Scientist: Which surface does this nanobody cover on its target, a phage tail assembly protein from Fretibacterium?

Target: MQIKLSHPVVSDGTELRVLNLRRPKVRDVLLAAKIGGTDEEKEIRVLANLCEVAPDVVEELDMADYKKLQDGYRSFFEEDGRA

Starting nanobody: QVQLQESGGGLVAAGGSLRLSCAASGNTSRIFKTGWYRQAPGKERELVASILIDGSTNYADSVKGRFTISRDNAKNTVYLAMASLKPEDTAVYYCAAALLGDLFSVFSDGGRAGYWGQGTQVTVSS

Predicted structure:
Amino acid sequence: MQIKLSHPVVSDGTELRVLNLRRPKVRDVLLAAKIGGTDEEKEIRVLANLCEVAPDVVEELDMADYKKLQDGYRSFFEEDGRA
Amino acid sequence: QVQLQESGGGLVAAGGSLRLSCAASGNTSRIFKTGWYRQAPGKERELVASILIDGSTNYADSVKGRFTISRDNAKNTVYLAMASLKPEDTAVYYCAAALLGDLFSVFSDGGRAGYWGQGTQVTVSS
């Protein structure tokens, strides 16, 4: 899933305008749940791993773009609800 | 879209045993974590025990060695076996579930799970 950033971020001298959010697996959530840290740090770790970027990249996102990642994650589960 | 129903509470003498059940229905394949919480009068609700989708468990220090959480996937039911009960275990016990699609609920140990049962009273007499 492609996430277009309204506010690009710089990572290691490279400007990122798009993040590619992969479909989550149970393991992605289990690994974060078993690592220490705050609830927010765990969520950032899941989203960063799904985008294949360092957590610092996600931490530097505009909040509107971070919300796009949250919505993208949630959307992978909407097909199990009701159409 | 998950419903939880607790059962098995009641009055028991100190040193006794009870087994609580939490039956889940609805979209149960998405449950990442099921937890038992309790709230005594005048106290904040606290986590007692939890079980993750992979079967790993966590216990509050106050119940380690006395309580056991387990799950029967065929019945969509999570159990809390309580042994060596003490008067301080007296509380309303709640079952709660967090679903995979809600990272906020998944990572909360403070009782922000998305779905809750109605509660069952456990009273331990001295």

Colleague: A largely helical face, with hydrophobic side chains flanked by charged ones. All structures and binding outcomes here are predictions, without experimental support. Numbering runs sequentially along each chain, not by an antibody scheme.

Scientist: Would a nanobody with F32Y and G101P be preferred over the starting design?

Colleague: No, it is predicted to bind far worse. In CDR1, F32 rests against target V29, L30 and A33, while G101 in CDR3 only grazes the target. The variant has no reliable placement; a buried hydroxyl or a stiffened loop could be responsible.

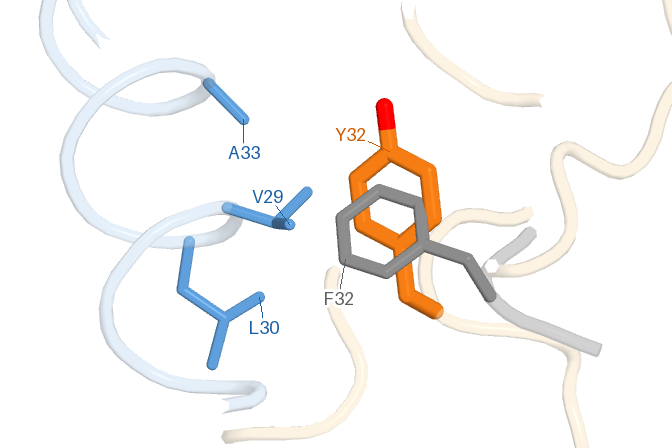
F32Y beside target V29, L30 and A33, with the old side chain gray, the new one orange and target residues blue. In every panel, a dashed line is a polar contact in that particular model; only those that persist from model to model count as bonds in the text.

Scientist: Is binding diminished with D54Y and L103P?

Colleague: Yes, sharply in the prediction, with no dependable pose. In CDR2, D54 forms a salt bridge with target K34, while the binder's L103 nestles among target E43, V46, L47 and Y73. Tyrosine removes the charge, and proline may distort CDR3.

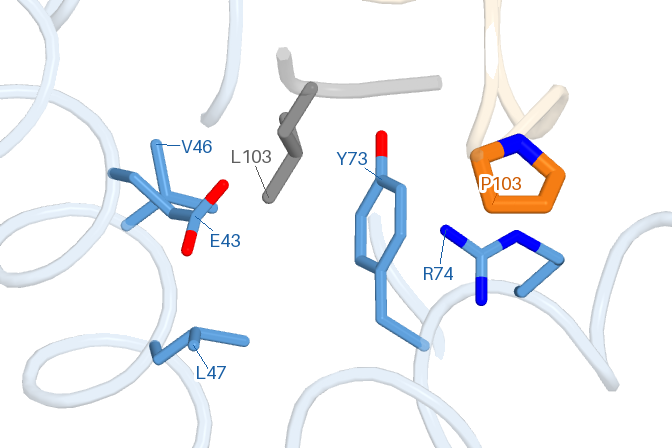
L103P laid onto the earlier pose, near target E43, V46, L47 and Y73.

Scientist: How do S56P and F107I affect recognition?

Colleague: Predicted recognition suffers badly, and the docking is uncertain. Binder S56 is peripheral, but F107 spans target V29, A32, A33, D39, K42, E43 and V46. Isoleucine may underfill that space, though the proline could also hurt.

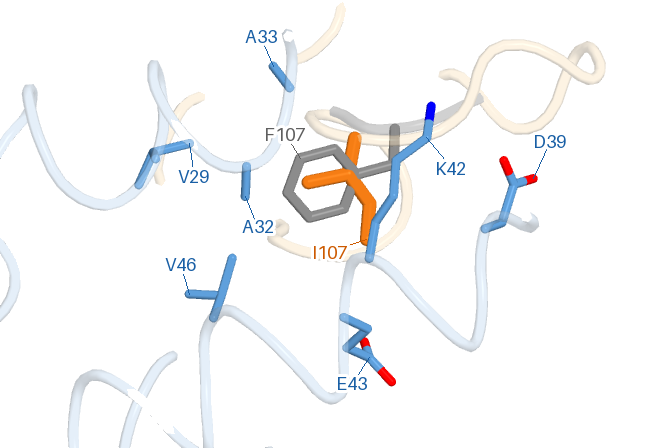
F107I among target V29, A32, K42 and V46.

Scientist: Would L100M with F104P be preferred?

Colleague: Yes, it is predicted to bind better and becomes the working design. M100 keeps leucine's backbone hydrogen bond to target Y73 and its contact with F77, but loses V29. Binder position 104 only skims target E43 either way, so the contacts don't explain the gain.

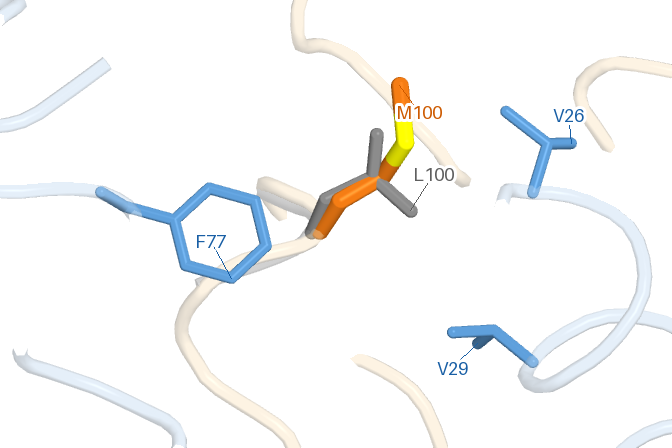
L100M near target V26, V29 and F77.

Scientist: Do D54M and L103A diminish binding?

Colleague: Yes, modelled binding falls steeply, leaving no trustworthy pose. Methionine cannot pair with target K34's charge, and alanine probably leaves a gap where leucine meets target V46 and Y73.

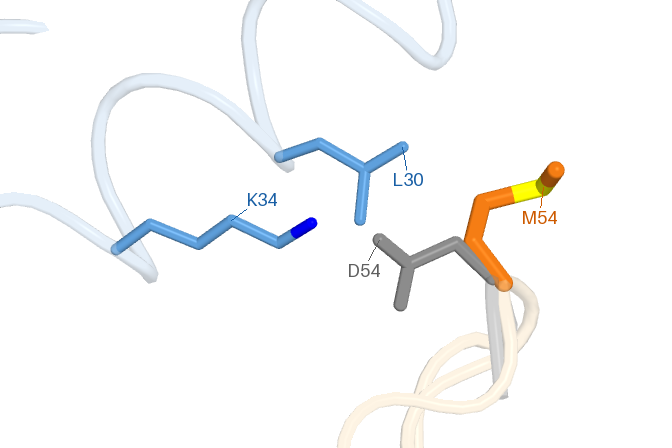
D54M laid onto the earlier pose, beside target L30 and K34.

Scientist: What do D54I and L103Y do to recognition?

Colleague: It is expected to suffer greatly, and the variant cannot be placed reliably. The acid facing target K34 is again gone, and tyrosine may crowd leucine's niche.

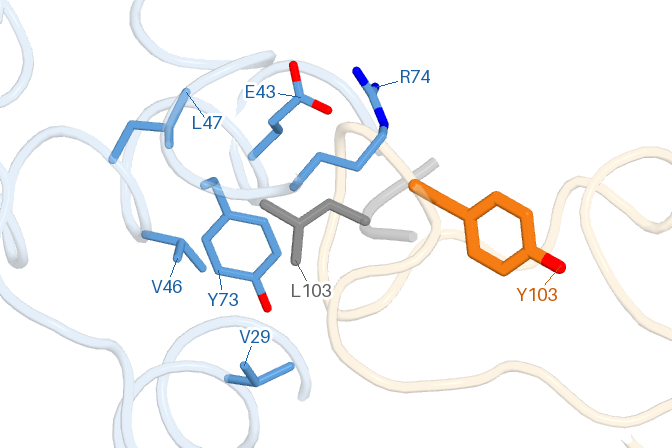
L103Y laid onto the earlier pose, near target V46, L47 and Y73.

Scientist: Would L103N with F107K beat the working design?

Colleague: No, the working design is predicted to bind far better. Both original side chains cover target V46, and burying an amide and a charge there would probably be costly. No convincing complex emerges.

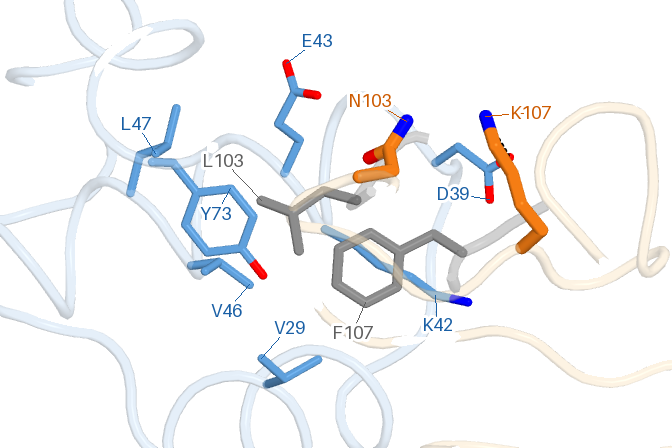
F107K and L103N near target V29, E43, V46 and Y73.

Scientist: Is binding diminished with G101Y, P104R and D109S?

Colleague: No, predicted binding is enhanced, and all three carry forward. Y101 lies against target R74 and F77, which glycine hardly reaches, although binder R30 loses its packing with F77. S109 gains a backbone hydrogen bond to target D39, and removing the aspartate may ease repulsion. R104 still only brushes target E43. The credit cannot be divided.

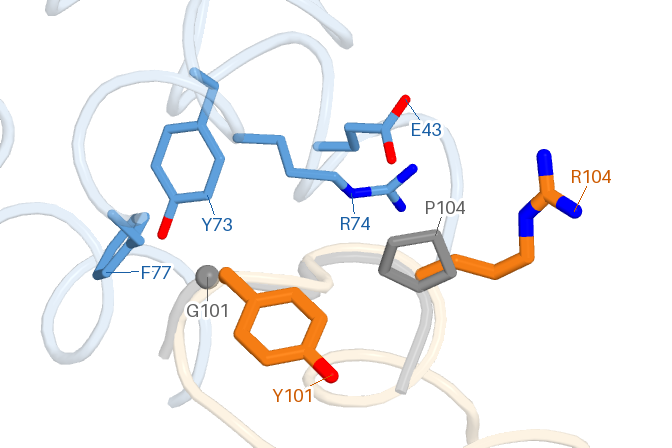
G101Y and P104R with target E43, Y73, R74 and F77.

Scientist: Can you help me understand the effect of V106I and F107Y?

Colleague: Computed recognition improves, making this the working design. I106 settles against target V29, which valine merely grazes. Y107 retains most of the ring's contacts, apart from target D39, and hydrogen-bonds to V29's backbone. Either addition may outweigh binder F32's lost contact with target A33.

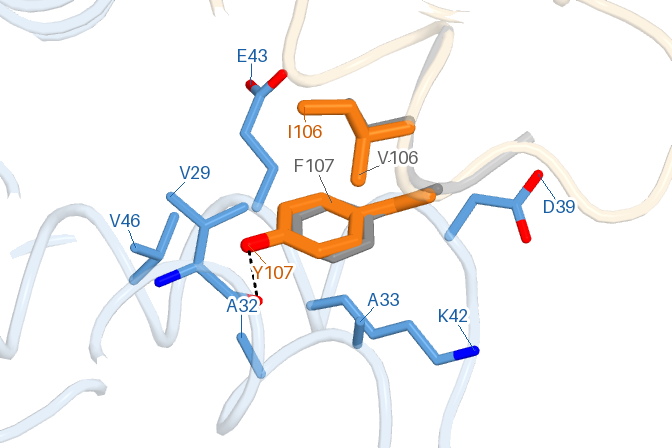
F107Y and V106I near target V29, A32, A33 and V46.

Scientist: Would Y101W with Y107R be preferred?

Colleague: No, predicted binding is far worse, with no settled pose. Arginine would put a charge where tyrosine's ring meets target V29 and V46, and tryptophan may fit poorly beside target R74 and F77.

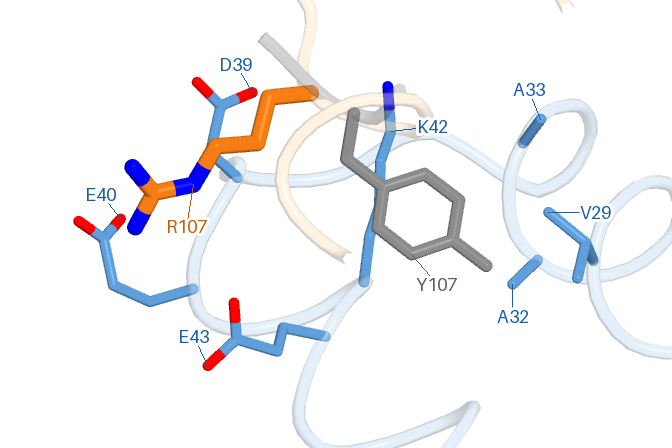
Y107R near target V29, D39, K42 and E43.

Scientist: Do L103I and G110Y weaken binding?

Colleague: Yes, greatly, by prediction. I103 keeps leucine's contacts except target V29, and Y110 finds no lasting partner where glycine skims target D39. Yet binder F32 regains target A33, and binder R30 hydrogen-bonds to target F77's backbone. The contacts don't explain so large a drop.

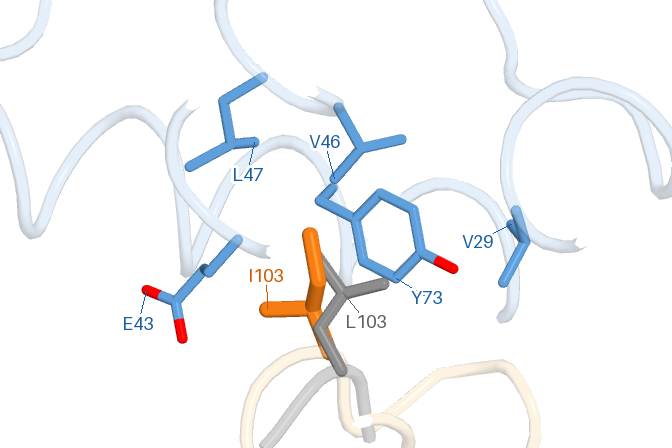
L103I among target V29, E43, V46, L47 and Y73.

Scientist: How does recognition respond to S56A, L103P and Y107L?

Colleague: It suffers severely in the model, and the placement is unclear. Binder S56 scarcely meets target K34, but the other two both cover target V29 and V46. Losing the ring and its hydrogen bond, or kinking the loop, could undo that fit.

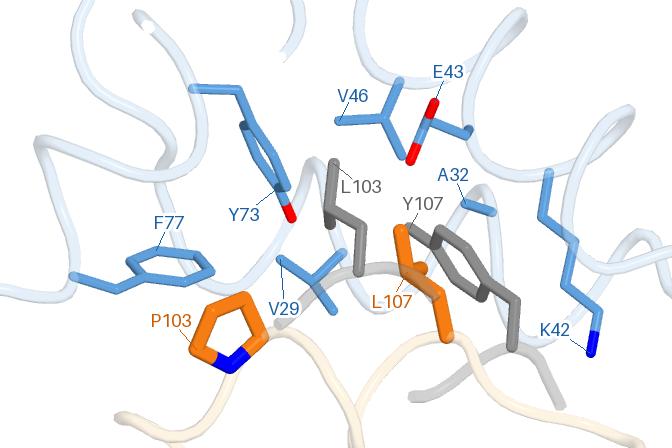
Y107L and L103P near target V29, E43, V46 and Y73.

Scientist: Would F32N with D102E engage the target better?

Colleague: No, it is predicted to bind far worse and lacks a credible pose. Asparagine probably covers target V29 and L30 less well than phenylalanine. D102 hardly contacts target R74, but its substitution could still matter.

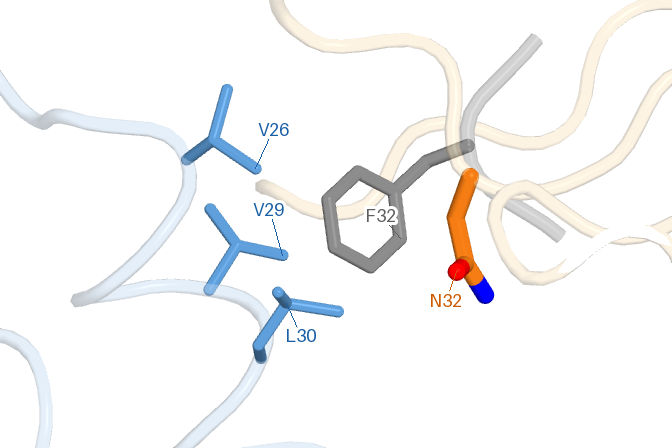
F32N beside target V26, V29 and L30.

Scientist: Is binding diminished with M100F and L103I?

Colleague: Yes, expected binding drops heavily, with no reliable docking. A rigid ring may not fit where methionine meets target F77. Both variants containing L103I fare badly, suggesting that leucine's shape matters, though neither isolates it.

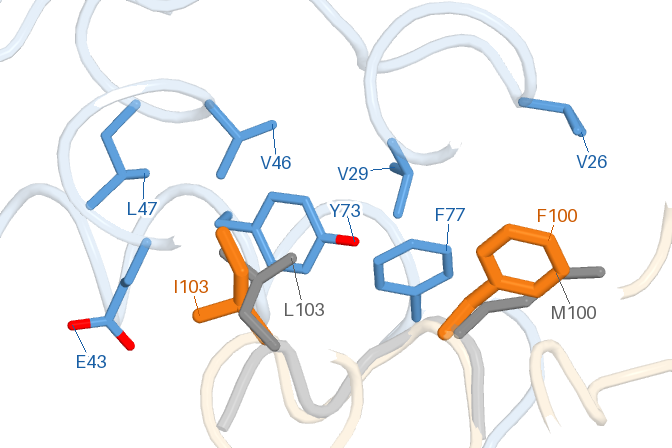
L103I and M100F near target V29, V46, Y73 and F77.

Scientist: What is the effect of D102F and S108R?

Colleague: Predicted recognition suffers greatly, and the pose is unresolved. The original residues only brush target R74 and D39, respectively, so their contacts offer little explanation.

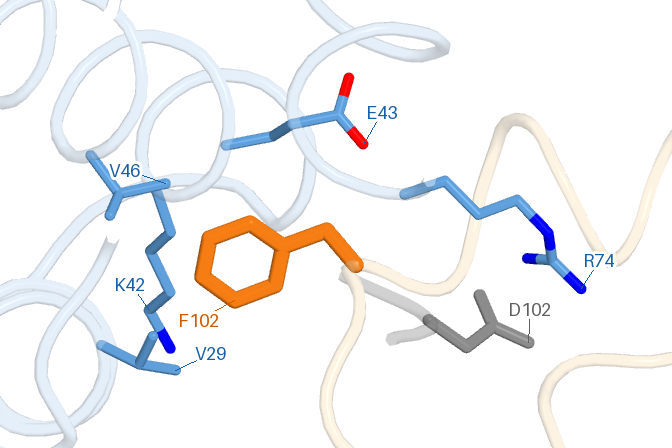
D102F laid onto the earlier pose, with target E43, V46 and R74.

Scientist: Would M100L, Y107F and R112Y together be preferred?

Colleague: No, the working design is predicted to bind better. L100 preserves methionine's contacts, and position 112 has no steady partner either way. F107 loses the hydrogen bond to target V29, while binder R30 trades its salt bridge with target D80 for a bond to F77's backbone. Either loss could contribute.

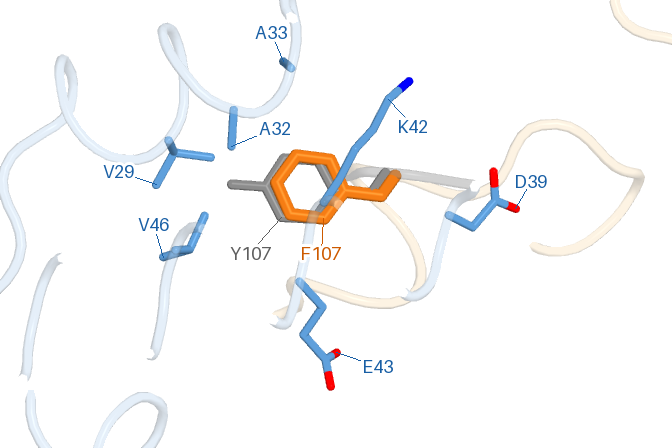
Y107F among target V29, A32, A33 and V46.

Scientist: Do Y101E and S108V diminish binding?

Colleague: Yes, modelled binding is weaker. E101 still meets target F77 but loses R74 despite their opposite charges, suggesting that ring packing matters more here. V108, like serine, only skims target D39, and binder R30 loses its salt bridge with target D80.

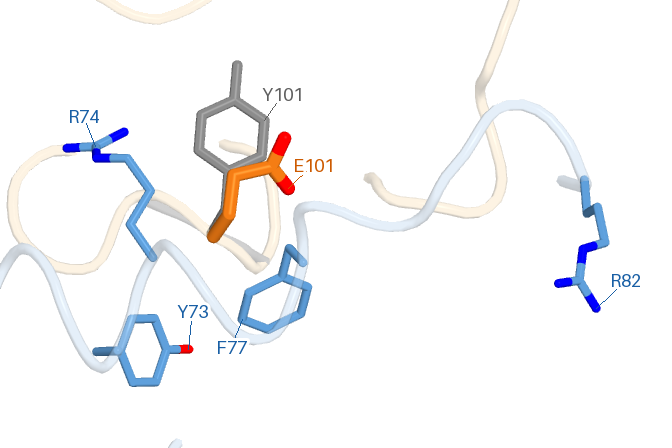
Y101E near target Y73, R74, F77 and R82.

Scientist: Which design is best overall?

Colleague: The one carrying L100M, G101Y, F104R, V106I, F107Y and D109S. It has a confidently modelled interface and is predicted to bind far better than the start.

Final nanobody: QVQLQESGGGLVAAGGSLRLSCAASGNTSRIFKTGWYRQAPGKERELVASILIDGSTNYADSVKGRFTISRDNAKNTVYLAMASLKPEDTAVYYCAAALMYDLRSIYSSGGRAGYWGQGTQVTVSS

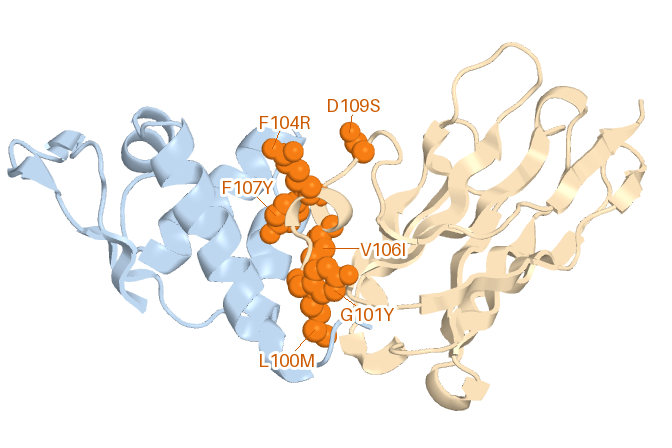
The final complex, with the target pale blue, the binder pale orange and side chains that differ from the start as orange spheres.

Scientist: So what does this target want from a binder?

Colleague: The predictions favor a hydrophobic CDR3 core around target V29, V46 and Y73: leucine at 103, isoleucine at 106, and an aromatic ring at 107, preferably tyrosine for its bond to the target backbone. Alongside it, they favor M100 and Y101 against target F77, and F32 over target V29 and L30. At the rim, binder D54 pairs with target K34, R30 with target D80, and S109 with target D39.

They disfavor variants that replace L103, remove the ring at 107, make position 32 more polar or drop the acid at 54. Because the substitutions always come in combination, each of these preferences remains an inference.